Mutational analysis of an antibody Fv designed against a DUF6894 protein

The target is a DUF6894 domain-containing protein from Sphingomonadales: MPRYYFNVCCDRFEATDVVGEYCRDRTAAHQEALRAARAIVRKQLSAEELPQRGWIEVEDERHRTILRVPLRSVAY

The starting Fv (chains prefixed H: and L: and each numbered sequentially, with target residues unprefixed) is: VH: EVKLVESGGGLVKPGGSLKLSCAASGFTNNYFRMSWVRQTPEKRLEWVVSIAFTWKTNYLDSVKGRFTVSRDNARNILYLQMTSLRSEDTAMYFCARPRGRSRRSKNYETVWGAGTSVTVSS VL: DVLMTQTPLSLPVSLGDQASISCRSSQTLVHNPENNYLDWFLQKPGQSPKLLIYKASNRDSGVPDRFSGSGSGTDFTLKISRVEAEDLGVYYCFQSAGRTPTFGGGTKLEIK

A model of the two together, with the target as the first chain:
């Protein structure tokens, strides 16, 4: 089962996850990123401008960015 | 600067409960995978639990069902609620943020607190 | 879970000696040829653990170049080319390749 990394990013900072999560495949990793993005937006977890200017990056095991999910795209 | 300060440790009898706190400063802990790690009196290190920014948790098997990790977003605090404590839970408890990887991250350094002591004894 | 075996448990040295610490895992720590999920920590007396080496061979910020990590798969080594007094303490290897991260049992570096 491949490992994927889910990073929370904006213009001013990046929170990288060097541990990562196991997902069955790229499609499962994408669904996990969408779920995480919706959770951030719904819960309004940050005083920073994350909903407007933030995104989640999904990296594969080689740390290549394979997906980006703008938080704004799930807010509206 | 970036730091973590643990508190809430103490002496407790077997079967008792404690709630540990980890106050983060210099960064917003909610966006990071945070961990509790303990060091036994024999100096063994054990990873106890992590919590991802999605609040997905992963526990050491021996503490599952007894320990609960959580966050207070408004106060930037990570908690570890411990119940049904056993003598083997006696340890120094550290909270930790692992290093980052991205060149864009200003918060890529590993951060550990100084720890809070928990003693479970009759 | 992945068992991490460190040897030796105690390593007495004279200052200026080379020191070598071994860590073996019960399962491979490589998920692709470029990443070994093996870190080394040093805990000095009275302090919390501090990261020295990540992904088997990369020194963390501020770590002197006398520290070097090597190895791949299941067999890893930390070397100190010239031991200084500030290097004394307990060294731990740590894996994050498995579902549950685990530490080695520790190697105490101490003066003969």
């Amino acid at each position: 089962m491949p490992r994927y990394y889910f990073n929370v990013c904006c213009d001013r900072f990046e929170a990288t996850d060097v541990v990562g999560e196991y997902c069955r495949d790229r499609t499962a990793a994408h669904q996990e990123a969408l779920r995480a993005a919706r959770a951030i937006v719904r819960k309004q977890l940050s005083a920073e401008e994350l909903p407007q200017r933030g995104w989640i990056e999904v990296e594969d095991e080689r740390h290549r960015t394979i997906l980006r999910v703008p938080l704004r795209s799930v807010a509206y | 600067e970036v730091k973590l300060v643990e508190s809430g440790g103490g002496l407790v009898k077997p079967g008792g409960s404690l709630k540990l706190s980890c106050a983060a400063s210099g960064f917003t802990n909610n966006y990071f995978r945070m961990s509790w790690v303990r060091q036994t009196p024999e100096k063994r290190l054990e990873w106890v639990v992590s919590i991802a920014f999605t609040w997905k948790t992963n526990y050491l098997d021996s503490v599952k069902g007894r320990f609960t990790v959580s966050r207070d977003n408004a106060r930037n605090i990570l908690y570890l609620q411990m119940t049904s404590l056993r003598s083997e839970d006696t340890a120094m408890y550290f909270c930790a943020r692992p290093r980052g990887r991205s060149r864009r991250s200003k918060n890529y350094e590993t951060v550990w607190g100084a720890g809070t002591s928990v003693t479970v004894s009759s | 879970d992945v068992l991490m075996t460190q040897t030796p448990l105690s390593l007495p040295v004279s200052l200026g000696d080379q020191a070598s610490i071994s860590c073996r895992s019960s399962q491979t720590l490589v998920h692709n040829p470029e990443n070994n999920y093996l870190d080394w920590f040093l805990q000095k007396p009275g302090q919390s653990p501090k990261l020295l080496i990540y992904k088997a061979s990369n020194r963390d910020s501020g770590v002197p170049d006398r520290f070097s990590g090597s190895g791949s798969g299941t067999d890893f080594t930390l070397k100190i080319s010239r031991v200084e007094a500030e290097d004394l303490g307990v060294y731990y290897c740590f894996q994050s390749a498995g579902r549950t991260p685990t530490f080695g049992g520790g190697t105490k570096l101490e003066i003969k």

All structures, and all judgments of whether a mutation strengthens, weakens or preserves binding, are computed rather than measured.

With H:Y31F, H:K56G and H:S105G, predicted binding goes down relative to the starting design, which remains the parent. In the parent, H:Tyr31 rests against the hydrophobic Val8, Phe13 and Leu50, H:Lys56 grazes Glu21, and H:Ser105 hydrogen-bonds to the Glu14 backbone. The variant cannot be placed reliably on the target, so its contacts are unknown. The new glycines may loosen their loops, but no single mutation can be blamed.

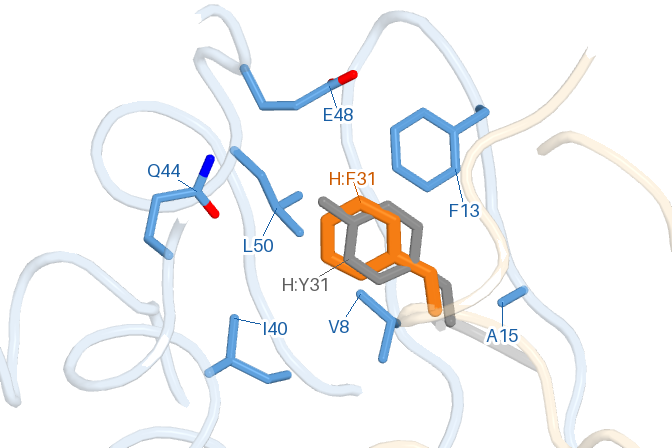
H:Y31F is shown with the old side chain in gray, the new one in orange, and target residues including Val8, Phe13 and Leu50 in blue. In every panel, a dashed line is a polar contact in that particular model; the text follows the consensus of the predictions, so the two can differ.

The variant with H:Y31F, H:T54E and H:R101K is predicted to be roughly affinity-preserving, and the parent is kept. In a shifted pose, H:Phe31 retains the tyrosine's partners and adds Ala15 and Ile40. H:Glu54 lies against Lys43 where the threonine met Ala36, and H:Lys56 gains a salt bridge to Glu32. However, H:Lys101 only brushes Glu14 and Ala15, giving up the arginine's contacts with Thr16, Glu59 and His63. These gains and losses may cancel.

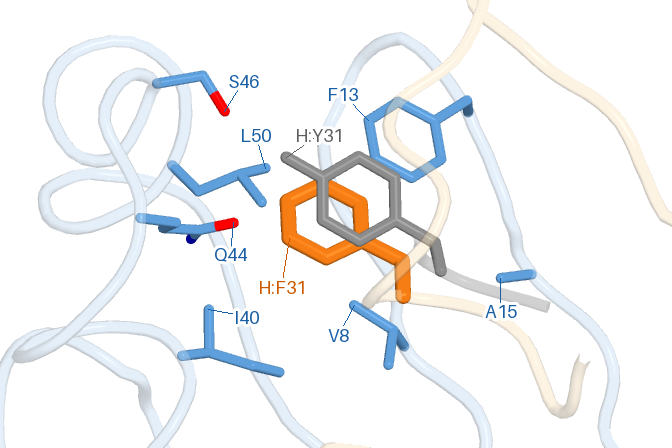
H:Y31F is shown with target residues including Val8, Phe13, Ala15, Ile40 and Leu50.

The H:F32Y and L:P33A mutations together boost predicted affinity, and this variant becomes the parent. H:Tyr32 contacts Ala15 just as the phenylalanine does. In CDR-L1, L:Ala33 settles against Glu61, whereas the proline has no consistent partner. Elsewhere, H:Tyr108 gains hydrogen bonding to Thr16, including its backbone. Removing the rigid proline may let the light-chain loop fit more closely, although the mutations are not separated here.

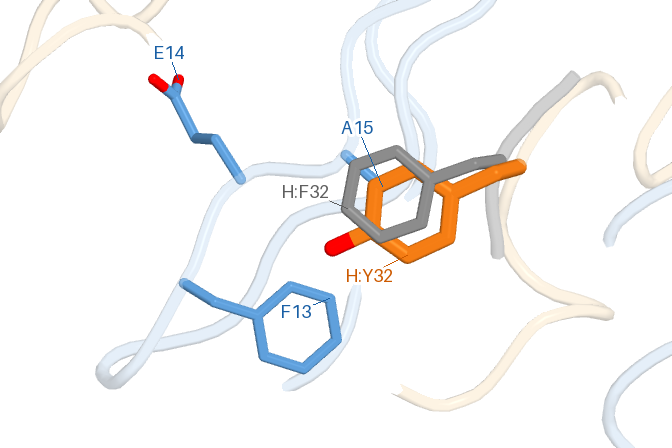
H:F32Y is shown with target residues Phe13, Glu14 and Ala15.

Carrying H:R101E and L:N32L, the binder is predicted to be severely impaired relative to the parent. The parent's H:Arg101, in CDR-H3, forms a salt bridge with Glu59 and hydrogen-bonds to His63, while L:Asn32 hydrogen-bonds to Glu61. No dependable model of the variant complex emerges. A glutamate would plausibly be repelled by Glu59, and a leucine side chain cannot donate a hydrogen bond to Glu61.

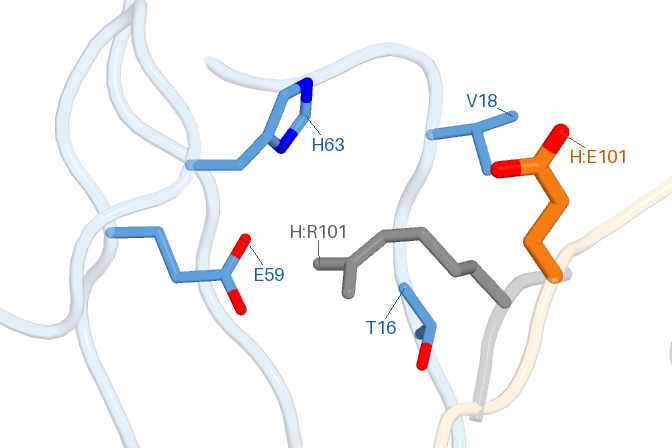
H:R101E is shown with target residues Thr16, Val18, Glu59 and His63.

With H:K56N, L:Y37D and L:K55L, predicted binding falls sharply. Each replaced residue has a polar partner in the parent: H:Lys56 forms a salt bridge with Glu21, L:Tyr37 hydrogen-bonds to Tyr5 while leaning on Arg3, and L:Lys55 hydrogen-bonds to His63. The variant's binding mode is uncertain. Besides removing these side chains, the mutations make the Fv more negative, which probably suits this acidic surface poorly.

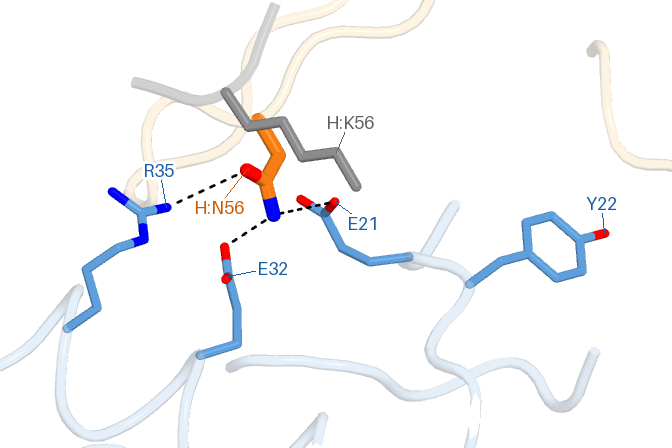
H:K56N is shown with target residues Glu21, Tyr22, Glu32 and Arg35.

The variant with H:R104K, H:Y108V and L:H31K is computed to be affinity-lowering. H:Arg104 forms salt bridges with Glu14 and Glu57 and lies against Trp55, whereas H:Lys104 hydrogen-bonds to the Asp11 backbone instead. Keeping the charge therefore does not keep the contacts. H:Val108 loses the tyrosine's hold on Ala15 and Thr16, and L:Lys31, like the histidine it replaces, makes only glancing contact. The CDR-H3 losses offer the likeliest explanation.

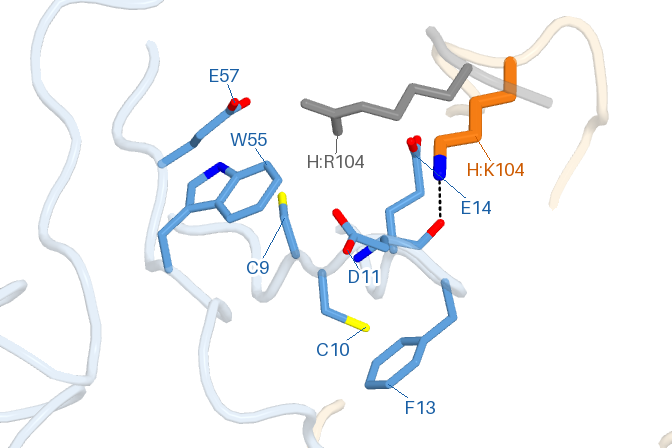
H:R104K is shown with target residues including Asp11, Glu14, Trp55 and Glu57.

The H:R101F, H:S102P and H:Y108V mutations compromise predicted affinity. H:Phe101 keeps the main-chain hydrogen bond to Thr16 and meets Val18, but its ring does not reproduce the arginine's bonds to Glu59 and His63. H:Pro102 loses a marginal contact with Glu14, and H:Val108 again lacks the tyrosine's bonds to Thr16. Neighboring H:Arg103 also lets go of Glu14, suggesting a wider disturbance of the loop's polar network.

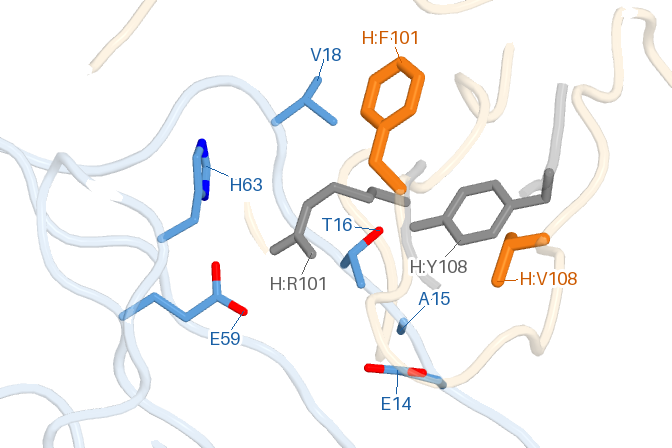
H:R101F and H:Y108V are shown with target residues including Glu14, Thr16, Val18, Glu59 and His63.

Carrying H:T28K and L:R99W, the binder is modelled as binding far more weakly than the parent. Both original residues are peripheral: H:Thr28 just reaches Glu49, and L:Arg99 skims Met1 and Tyr22. The variant yields no trustworthy pose, and these faint contacts do not explain so large a loss.

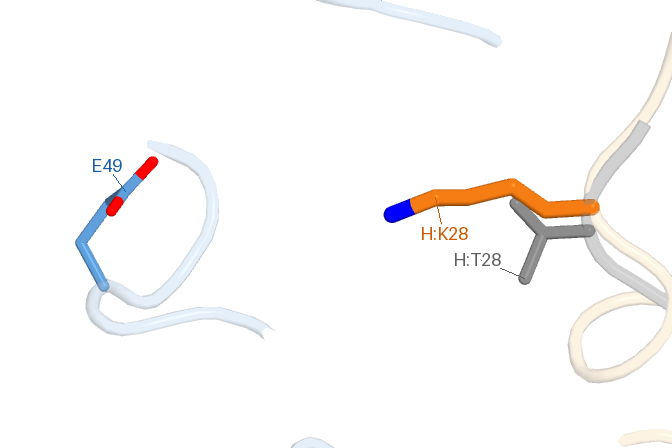
H:T28K is shown with target residue Glu49.

With H:G100S alone, expected binding goes down. The glycine lightly touches Thr16 and Val18, and the serine adds a hydrogen bond to the Thr16 backbone. However, H:Tyr108 loses its own bond to that backbone, and close contact is lost between H:Arg33 and Asp17 and between H:Arg104 and Trp55. A new bond from L:His31 to the Met1 backbone does not compensate. Glycine may permit a CDR-H3 shape that even a small side chain disturbs.

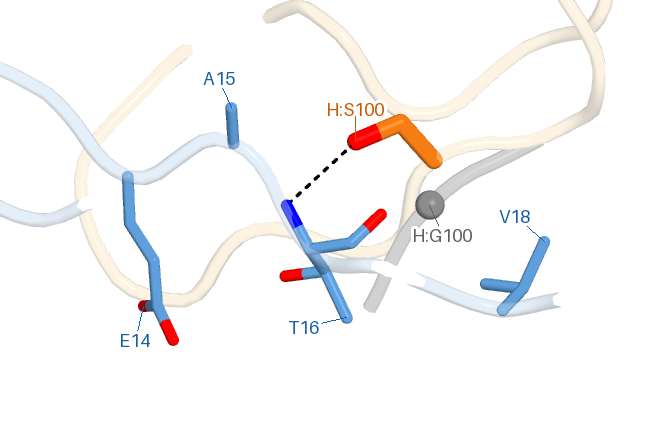
H:G100S is shown with target residues Glu14, Ala15, Thr16 and Val18.

The variant with H:Y32F, H:S102K and L:S96Y is predicted to be affinity-enhancing and becomes the parent, retaining L:P33A while reversing H:F32Y. H:Phe32 now touches Phe13 as well as Ala15. In CDR-L3, L:Tyr96 preserves the serine's main-chain hydrogen bond to Arg3 and also reaches Val19. H:Lys102 finds no stable partner, although nearby H:Arg101, H:Arg103 and H:Arg104 rearrange their contacts. Added hydrophobic contact and extra positive charge near an acidic surface could each contribute.

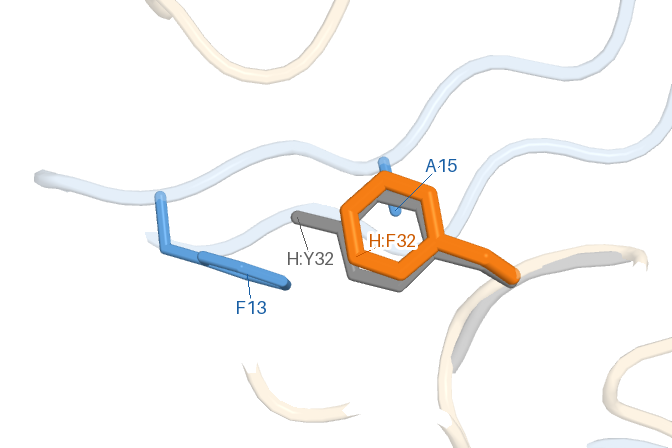
H:Y32F is shown with target residues Phe13 and Ala15.

The H:F53I mutation boosts predicted affinity and is carried into the new parent. In CDR-H2, the phenylalanine spans Phe6, Val8, Ala36, Ile40 and Ile56, whereas the isoleucine contacts only Ala36. New contacts appear elsewhere, between H:Tyr31 and Ile40, H:Thr54 and Arg35, and H:Pro98 and Val19. The smaller hydrophobic side chain may let the surrounding loops seat better, so a residue's own contacts can be a poor guide to its value.

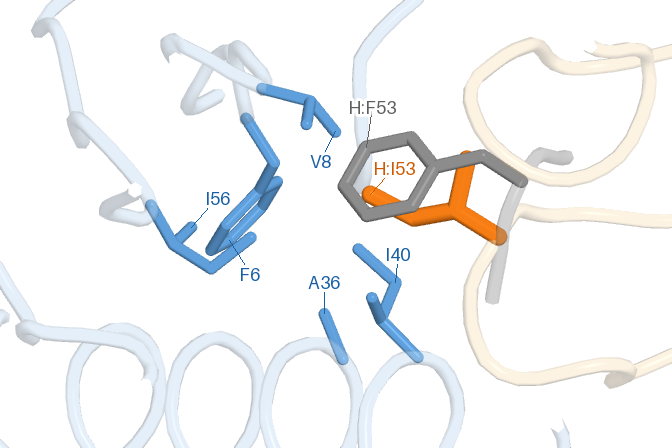
H:F53I is shown with target residues Phe6, Val8, Ala36, Ile40 and Ile56.

Carrying H:R33Y, the binder is greatly impaired in predicted binding. In the parent's CDR-H1, H:Arg33 forms salt bridges with Asp17 and Glu21, lies along Val19 and hydrogen-bonds to the Gly20 backbone. The tyrosine rests against Asp17, Val18 and Val19 but makes none of those polar bonds. The pose shifts, and H:Tyr31 leaves Val8 and Ile40. The arginine appears to anchor the Fv on this acidic loop.

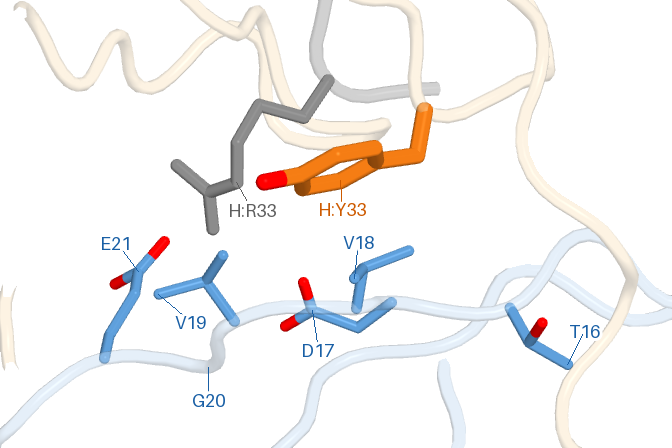
H:R33Y is shown with target residues Thr16 through Glu21.

With H:R33L, computed binding drops steeply. Of the arginine's partners, leucine retains only Val19, and the pose again moves. H:Ile53 gains Phe6 and Val8, while H:Thr54 loses Arg35 and H:Pro98 loses Val19. Since neither an aromatic nor an aliphatic replacement serves, the charged, hydrogen-bonding tip of the arginine is probably what matters here.

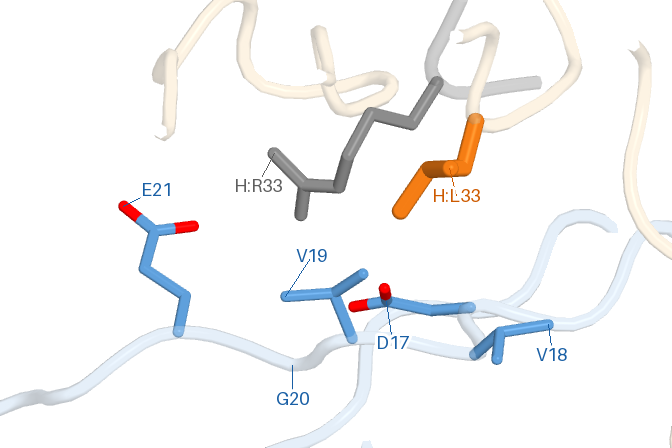
H:R33L is shown with target residues Asp17 through Glu21.

Variant H:K102N is predicted to be essentially affinity-preserving, and the parent keeps its lysine. Neither side chain engages the target consistently. Positive charge at this position thus seems dispensable, which suggests that the earlier gain owes more to L:S96Y or H:Y32F than to the charge introduced by H:S102K.

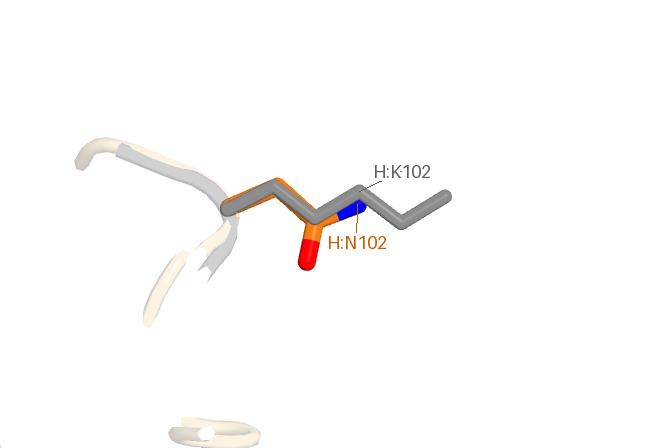
H:K102N is shown with no target residue close enough to be drawn.

The H:R101E and L:N32L mutations, now made in the current parent, compromise predicted affinity and are not retained. This time the complex can be modelled. H:Glu101 keeps the main-chain bond to Thr16 but loses Val18, Glu59 and His63, and L:Leu32 touches Glu61 without the asparagine's hydrogen bonds. H:Arg33 also loses its salt bridge to Glu21. These changes support the polar mismatch inferred earlier, though each mutation's share remains unresolved.

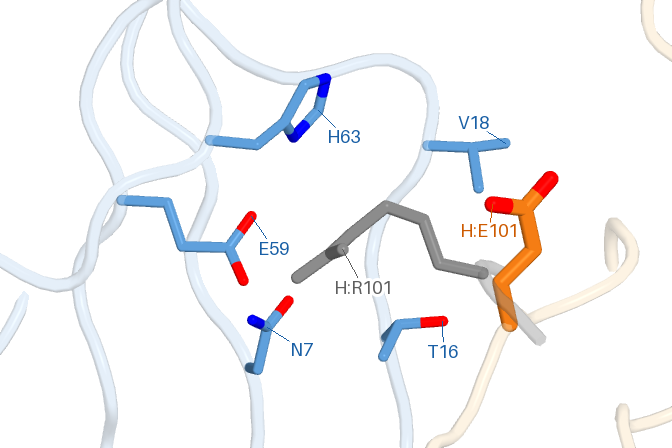
H:R101E is shown with target residues Asn7, Thr16, Val18, Glu59 and His63.

The best design overall carries H:F53I, H:S102K, L:P33A and L:S96Y. It is predicted to bind far better than the starting Fv, and its interface is modelled with moderate confidence. Its sequence is: VH: EVKLVESGGGLVKPGGSLKLSCAASGFTNNYFRMSWVRQTPEKRLEWVVSIAITWKTNYLDSVKGRFTVSRDNARNILYLQMTSLRSEDTAMYFCARPRGRKRRSKNYETVWGAGTSVTVSS VL: DVLMTQTPLSLPVSLGDQASISCRSSQTLVHNAENNYLDWFLQKPGQSPKLLIYKASNRDSGVPDRFSGSGSGTDFTLKISRVEAEDLGVYYCFQYAGRTPTFGGGTKLEIK

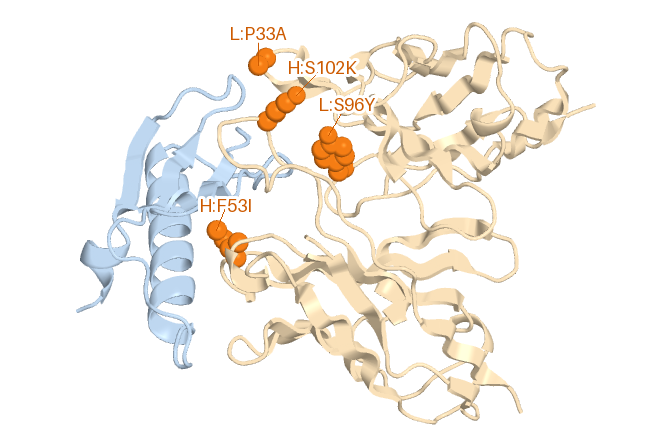
The final complex is shown with the target in pale blue, the binder in pale orange, and side chains that differ from the start as orange spheres.

The predictions favor a binder that meets this target's acidic residues with arginines. The clearest case is H:Arg33, paired with Asp17 and Glu21. In CDR-H3, H:Arg101 engages Glu59 and His63, and H:Arg103 engages Glu14, Glu57 and Glu59, with glycine preferred over serine at H:100. The hydrophobic patch around Val8, Phe13, Ala15, Ala36 and Ile40 is served by aromatic residues at H:31 and H:32 and by isoleucine rather than phenylalanine at H:53. On the light chain, the favored designs keep hydrogen-bonding side chains at L:Asn32, L:Tyr37 and L:Lys55, facing Glu61, Tyr5 and His63. They also carry L:Ala33 and L:Tyr96, although neither is tested alone.

The predictions disfavor replacing H:Arg33 with tyrosine or leucine. On the evidence of combined mutations, they also disfavor an acidic residue at H:101, valine at H:108, and the loss of the light chain's polar contacts. Sparse contact is no guarantee that a position is free to change: H:102 accepts lysine or asparagine, but H:T28K combined with L:R99W carries a large predicted cost.